The starting design was an 85-residue minibinder against YeiE, a LysR family transcriptional regulator from Enterobacteriaceae.

Target sequence: MGNSQDVINAVADLRVDIGLIEGPCHAADIIAEPWLEDELVVFAAPDSPLLAGEVTLQRLAEAPWILREHGSGTREIVDYLLLSHLPAFHLGMELGNSEAIKHAVRHGLGISCLSRRVVAEQLEVGSLVELTIPLPRLTRTLWRIHHRQKHISKALQRFLHYCDV

Starting binder: SSVVDDIGEGFLRIFPDEGGRLDAYMIFDDELDDLTDEEIKKIIENLRKIALIADDLDENREEYERLKQELKEIYENWKKRKEAQ

In silico complex, binder last:
Amino acid sequence: MGNSQDVINAVADLRVDIGLIEGPCHAADIIAEPWLEDELVVFAAPDSPLLAGEVTLQRLAEAPWILREHGSGTREIVDYLLLSHLPAFHLGMELGNSEAIKHAVRHGLGISCLSRRVVAEQLEVGSLVELTIPLPRLTRTLWRIHHRQKHISKALQRFLHYCDV
Amino acid sequence: SSVVDDIGEGFLRIFPDEGGRLDAYMIFDDELDDLTDEEIKKIIENLRKIALIADDLDENREEYERLKQELKEIYENWKKRKEAQ
Repeated sequence: MGNSQDVINAVADLRVDIGLIEGPCHAADIIAEPWLEDELVVFAAPDSPLLAGEVTLQRLAEAPWILREHGSGTREIVDYLLLSHLPAFHLGMELGNSEAIKHAVRHGLGISCLSRRVVAEQLEVGSLVELTIPLPRLTRTLWRIHHRQKHISKALQRFLHYCDV
Repeated sequence: SSVVDDIGEGFLRIFPDEGGRLDAYMIFDDELDDLTDEEIKKIIENLRKIALIADDLDENREEYERLKQELKEIYENWKKRKEAQ
């Protein structure tokens, strides 16, 4: 039972008290609330020619992209967020982990999009540079879900309260 | 190769996914009302950290196992308190 629908069904069937899923839930008997927001950033090497001048959607579409493989959660969200604005990626490389991607971008092989937390250290020291792009903030939301009518213990009430702070 | 990581005999179940997603569910029955606020905050903190590394578990295996062990310790400490009553 490893997908969001199985978690949704367990909550809806009152088998569990709370579920954590990626993606919204639209079931009538389930309360779904944002639980975690993860920001993604488009980044490049510090000597990237993209840093000179405005980063347009055309320049993003033409740049070589270094991306995770299809089926990874990161690739799915990158596709979802960016392909509504770009006609396609100019795919330069496909790599199976985030550290390989950061290394390849650092050495000028292309640009990428990963969670800010994954590249935070490199952004801080300047070995990778965030591109200012003409799109809204790139975010994904993780959701917490619980049944509208299931008994809410004191422990669950406190858990839900601290999720908001 | 377990598809499911189970903590505390059904208390928390984490599905370390084949595509890098975190799906999880929890049971919060009334006996868990004795969890402290600090324990609850730590559960939330660790689940958030796990969610953010789920797509990179091979590179973060030690961190993932550490975060799970901390969750197991919270449950076991609660269980010891209950058994001492």

All structures and binding effects described here were computed, and none was measured.

The binder's third strand paired with a target strand, with Ala24 and Met26 making backbone hydrogen bonds to target Asp17, Ile18 and Leu20. Its second helix laid Ile40, Ile44 and Leu47 across a largely hydrophobic surface that included target Leu20, Trp35, Phe159 and Tyr162. In the following loop, binder Asp55 and Asp56 formed salt bridges with target Arg68.

## Mutant 1: Met26 to Phe, Asp55 to Asn

Binder Met26 rested against target Ile18 and Phe159, while Asp55 engaged target Arg68 and the stretch from Ser72 to Thr74. When Phe and Asn were introduced at these positions, predicted binding weakened.

Phe26 kept the strand pairing and also reached target Leu20. Asn55 lost the salt bridge but hydrogen-bonded to target Thr74 and Arg117. The rigid ring may have fitted poorly, or the amide may have unsettled the loop, but neither was tested alone. Both were dropped.

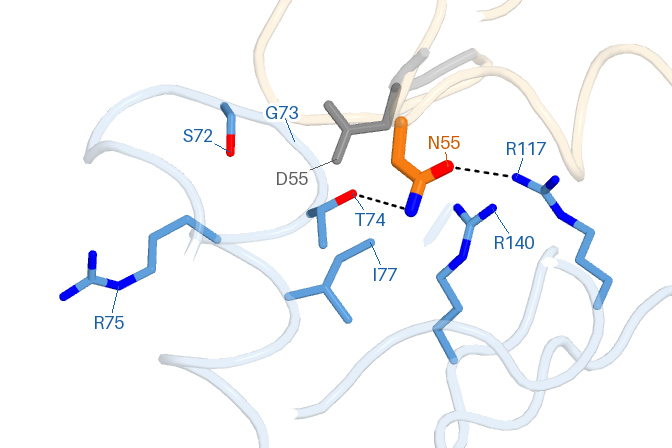
Asp55 to Asn, with the old side chain gray, the new one orange, and target residues including Gly73, Thr74 and Arg117 blue. In every panel, a dashed line is a polar contact in that particular model; the discussion ignores those that don't recur across predictions.

## Mutant 2: Asp55 to Pro

Proline replaced binder Asp55, removing a charged partner of target Arg68. In the prediction, this mutant honestly looked like a wash, and the start remained the running best.

Pro55 made backbone hydrogen bonds to target Gly73 and Thr74 and touched target Ile77 and Arg140. Binder Asp58 picked up a salt bridge to target Arg68, which may have offset the loss.

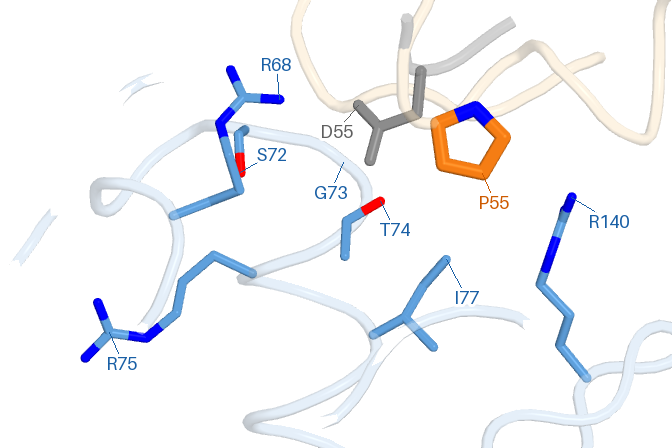
Asp55 to Pro beside target Arg68, Gly73, Thr74, Ile77 and Arg140.

## Mutant 3: Thr36 to Trp

Binder Thr36, a loop residue that only grazed target Arg158, became tryptophan. Per the model, binding moved neither up nor down, and the substitution was left out.

Trp36 made just as little contact, so its large ring apparently found no surface to cover.

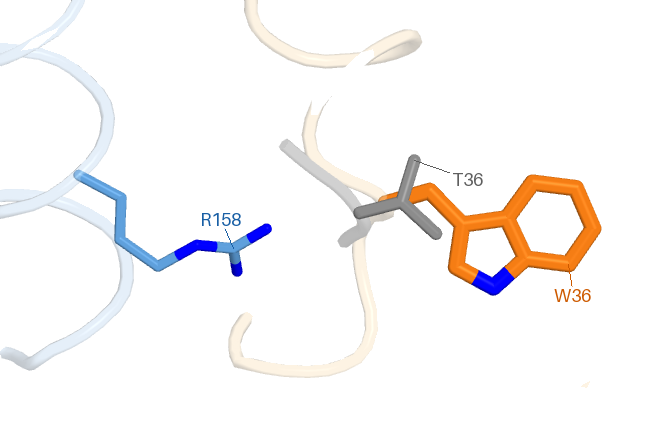
Thr36 to Trp near target Arg158.

## Mutant 4: Phe28 to Leu

Binder Phe28, just past the paired strand, lay against target Asp17, Ile18, Ala155, Leu156 and Phe159. With leucine there, predicted affinity was improved, and this mutant became the running best.

Leu28 kept the backbone hydrogen bonds to target Asp17 and Ser153, but its packing narrowed to target Ala155, Leu156 and Phe159. A smaller hydrophobic group may have sat more comfortably between the target's strand and helix.

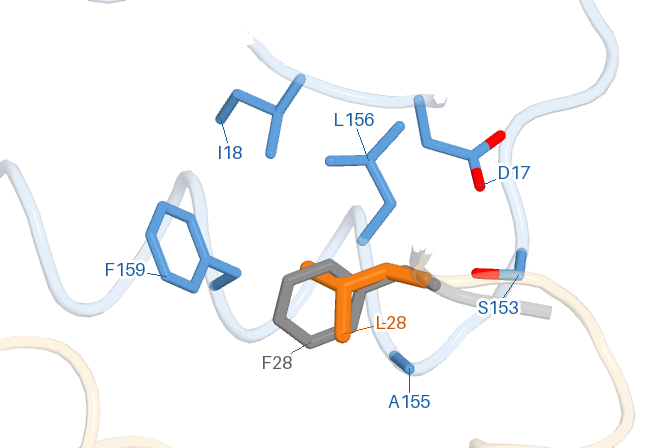
Phe28 to Leu among target Asp17, Ile18, Ala155, Leu156 and Phe159.

## Mutant 5: Asp23 to Ser, Arg48 to Lys

Binder Asp23, on the third strand, touched target Asn3 and hydrogen-bonded to target Ser4. Binder Arg48, on the second helix, lay over target Trp35 and Leu36 and bonded to the backbone of target Cys163. The change to Ser and Lys was best thought of as neutral for predicted binding, and it was not kept.

Ser23 still bonded to target Ser4, and Lys48 preserved the packing without the hydrogen bond. Each seemed to do enough of its predecessor's job.

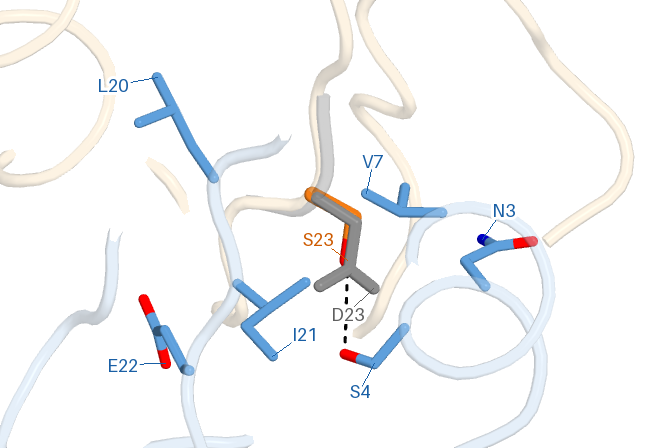
Asp23 to Ser near target Asn3, Ser4 and Ile21.

## Mutant 6: Asp29 to Gln

Binder Asp29 sat in a loop, in faint contact with target Asp17, Ser153 and Ala155. When glutamine was introduced into the running best, predicted binding weakened greatly, and the mutant was discarded.

Gln29 pressed against target Asp17 and made a backbone hydrogen bond to it. However, binder Tyr25 lost its packing with target Ala10 and Val16, as did binder Arg21 with target Glu22. The local gain may have disturbed the seating of the whole strand.

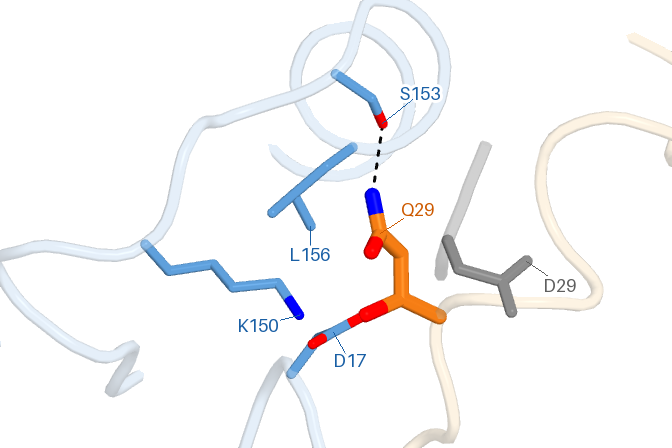
Asp29 to Gln with target Asp17, Lys150, Ser153 and Leu156.

## Mutant 7: Leu22 to Phe, Asp23 to Ser

On the binder's third strand, Leu22 only skimmed target Leu20, Ile21 and Glu22, while Asp23 met target Asn3 and Ser4. As modelled, the Phe and Ser mutant looked like an improvement, and both substitutions were carried forward.

Phe22 settled against target Leu20 and Trp35 and made a backbone hydrogen bond to target Glu22, while Ser23 shifted to target Ile21. The ring plausibly filled hydrophobic space beyond leucine's reach, though it was never tested without the serine.

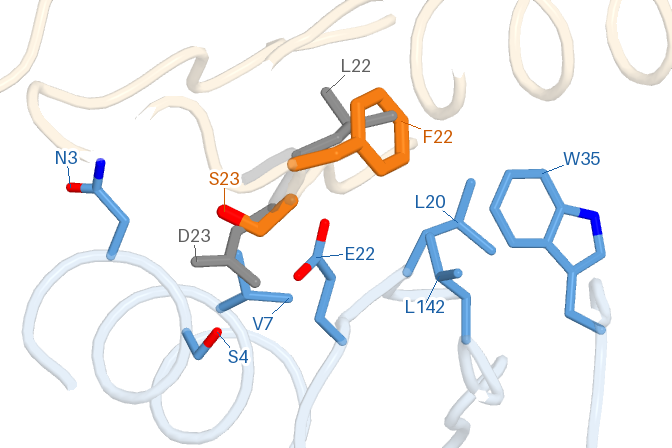
Leu22 to Phe and Asp23 to Ser with target Asn3, Ser4, Leu20, Glu22 and Trp35.

## Mutant 8: Pro16 to Ile

Pro16, in the binder's second strand, had no lasting contact with the target. Per the model, binding moved upward after its change to isoleucine, giving a new running best.

Ile16 merely brushed target Asn3, so direct contact did not explain the gain. Isoleucine favors strands and restores the backbone NH that proline lacks, which may have steadied the binder's sheet.

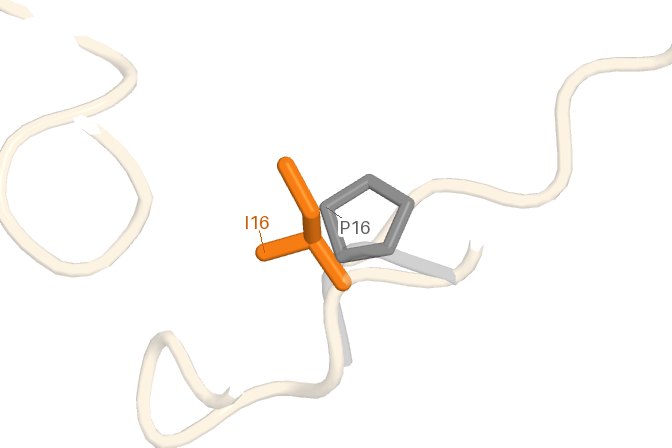
Pro16 to Ile, with no target residue near enough to be drawn.

## Mutant 9: Leu28 to Asn

Binder Leu28, nestled against target Ala155, Leu156 and Phe159, became asparagine. Predicted affinity was compromised, so leucine stayed.

Asn28 lost that packing and the backbone hydrogen bonds, retaining only a glancing contact with target Asp17. Binder Met26 also came away from target Ile18. Because asparagine is close to leucine in size, its polarity was the likely problem on this hydrophobic patch.

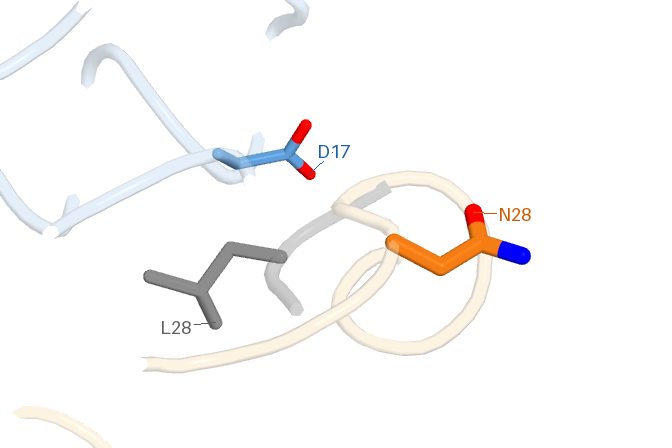
Leu28 to Asn near target Asp17, with the old binder laid onto the new pose.

## Mutant 10: Ile27 to Tyr, Asp55 to Leu

Binder Ile27 leaned from the third strand onto target Val16, and Asp55 held polar bonds to target Arg68, Ser72, Gly73 and Thr74. The switch to Tyr and Leu amounted to a neutral change for predicted binding and was not retained.

Tyr27 made only marginal contact, while Leu55 lay against target Gly73, Ile77 and Arg140, as proline had. Nonpolar packing may have compensated for the lost bonds.

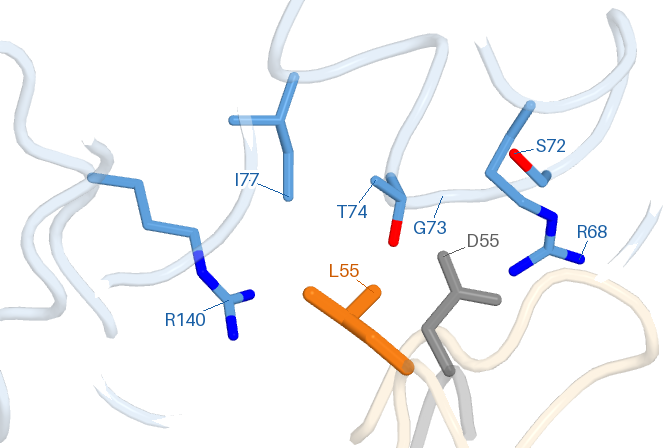
Asp55 to Leu beside target Arg68, Gly73, Ile77 and Arg140.

## Mutant 11: Tyr25 to Glu, Ile40 to Met

The binder's strand residue Tyr25 covered target Val7, Ala10 and Val16, and its helix residue Ile40 met target Arg158 and Phe159. When Glu and Met were introduced, predicted binding was essentially unchanged, and the running best stood.

Glu25 lost target Ala10 but kept both valines, while Met40 additionally reached target Ala155. New salt bridges joined binder Asp33 and Glu63 to target Arg158 and Arg117, respectively. Gains and losses may have cancelled.

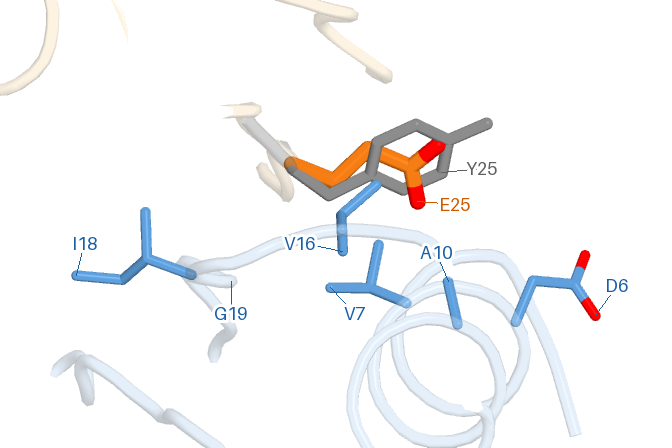
Tyr25 to Glu against target Val7, Ala10 and Val16.

## Mutant 12: Thr36 to Trp

Tryptophan again replaced binder Thr36, which still sat at the fringe of target Arg158. Honestly, the computed result looked like a wash, and threonine stayed.

The ring scarcely met the target and no other contacts changed, suggesting that this side chain lay outside the working interface.

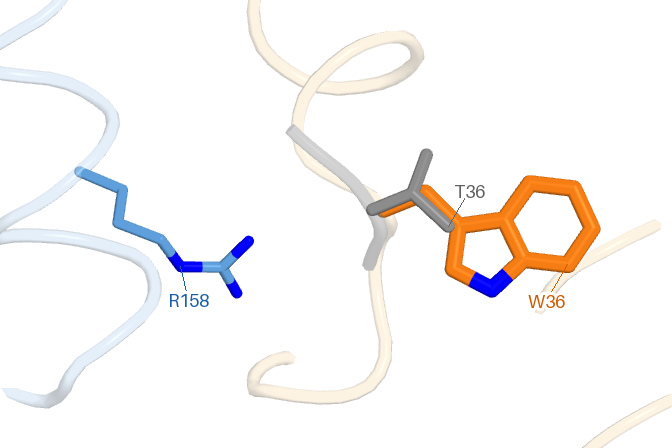
Thr36 to Trp beside target Arg158.

## Mutant 13: Arg48 to Lys

Binder Arg48 now hydrogen-bonded to the backbones of target Trp35 and Cys163 while lying across target Trp35 and Leu36. With lysine as the only substitution, modelled binding moved neither up nor down, and arginine remained.

Lys48 lost the hydrogen bonds but kept the packing. The long aliphatic stem common to both residues may have mattered more than the tip.

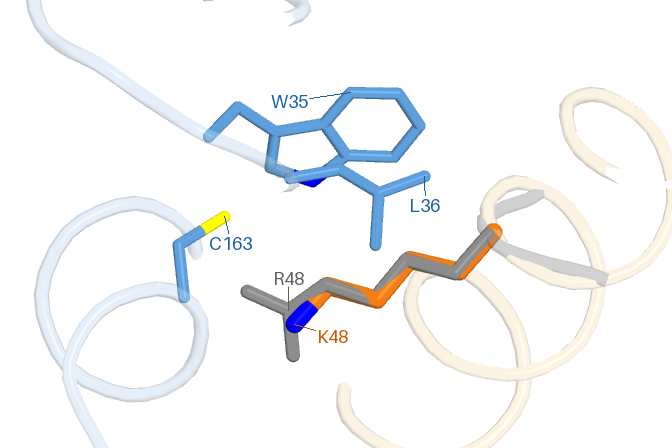
Arg48 to Lys with target Trp35, Leu36 and Cys163.

## Mutant 14: Asp29 to Thr, Arg48 to Lys

The same lysine substitution was paired with threonine in place of binder Asp29, which lightly touched target Asp17, Ser153 and Ala155. Predicted affinity was unaltered, and neither was adopted.

Lys48 behaved as before, and Thr29 stayed as peripheral as aspartate. The charge at binder position 29 thus seemed dispensable, making glutamine's length the likelier cause of its penalty.

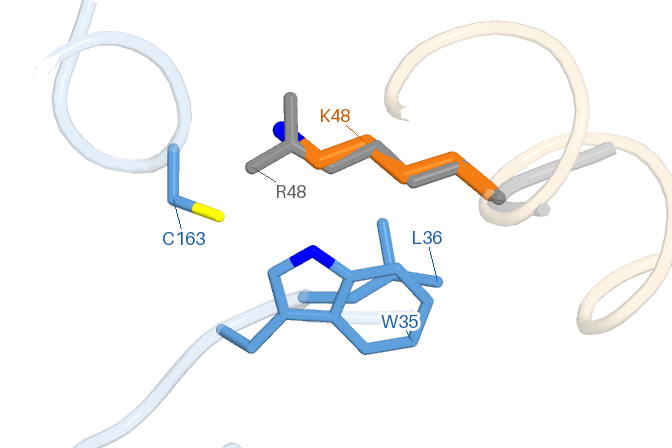
Arg48 to Lys alongside target Trp35, Leu36 and Cys163.

## Mutant 15: Asp37 to Gly

Asp37, at the start of the binder's second helix, formed a salt bridge with target Arg158 and both touched and hydrogen-bonded to target Tyr162. Glycine there could be thought of as neutral for predicted binding, and it was not carried forward.

Gly37 hardly reached either residue, while binder Ile40 gained contact with target Tyr162. The lost bonds may have been worth little in competition with water.

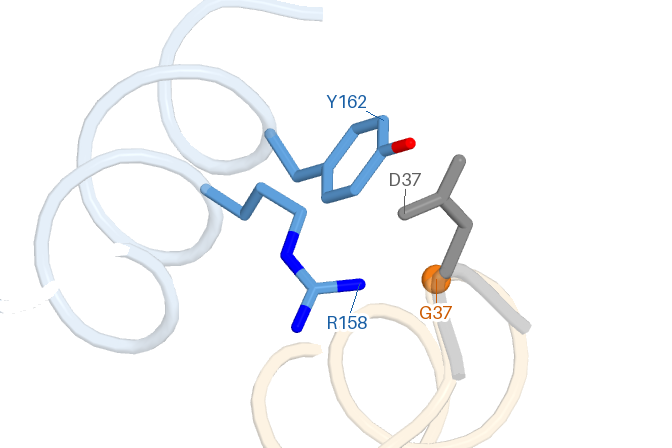
Asp37 to Gly near target Arg158 and Tyr162.

## The overall best and what the target wanted

Mutant 8 was the overall best, with predicted binding far better than the start. It carried Pro16 to Ile, Leu22 to Phe, Asp23 to Ser and Phe28 to Leu.

Final binder: SSVVDDIGEGFLRIFIDEGGRFSAYMILDDELDDLTDEEIKKIIENLRKIALIADDLDENREEYERLKQELKEIYENWKKRKEAQ

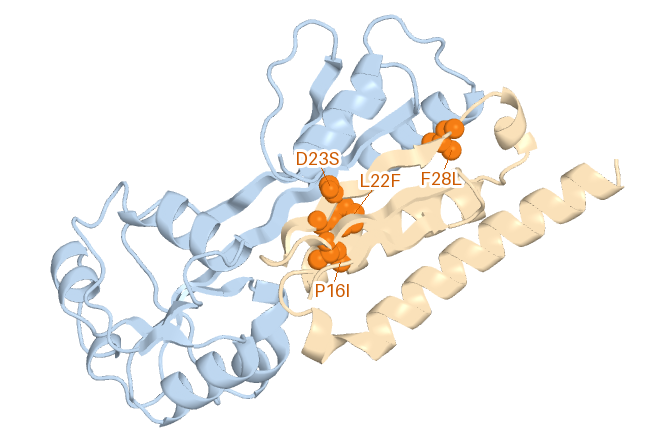
The final complex, with the target pale blue, the binder pale orange and the side chains that differ from the start as orange spheres.

The predictions favored a binder strand paired through positions 24 and 26 with target Asp17, Ile18 and Leu20, flanked by well-fitted hydrophobic groups. On the binder, that meant leucine at 28, phenylalanine at 22 together with serine at 23, and a strand-forming residue at 16. Binder Ile40, Ile44 and Leu47 covered the target's hydrophobic face, although the last two were never varied.

Polar contacts were more negotiable. Binder Asp55 and the untested Asp56 paired with target Arg68, yet position 55 tolerated nonpolar replacements, 48 accepted lysine and 37 accepted glycine. Bulk at 36 bought nothing. The predictions argued against a polar residue at binder position 28, against Phe26 combined with Asn55, and most strongly against glutamine at 29, where the shorter aspartate and threonine were both accommodated.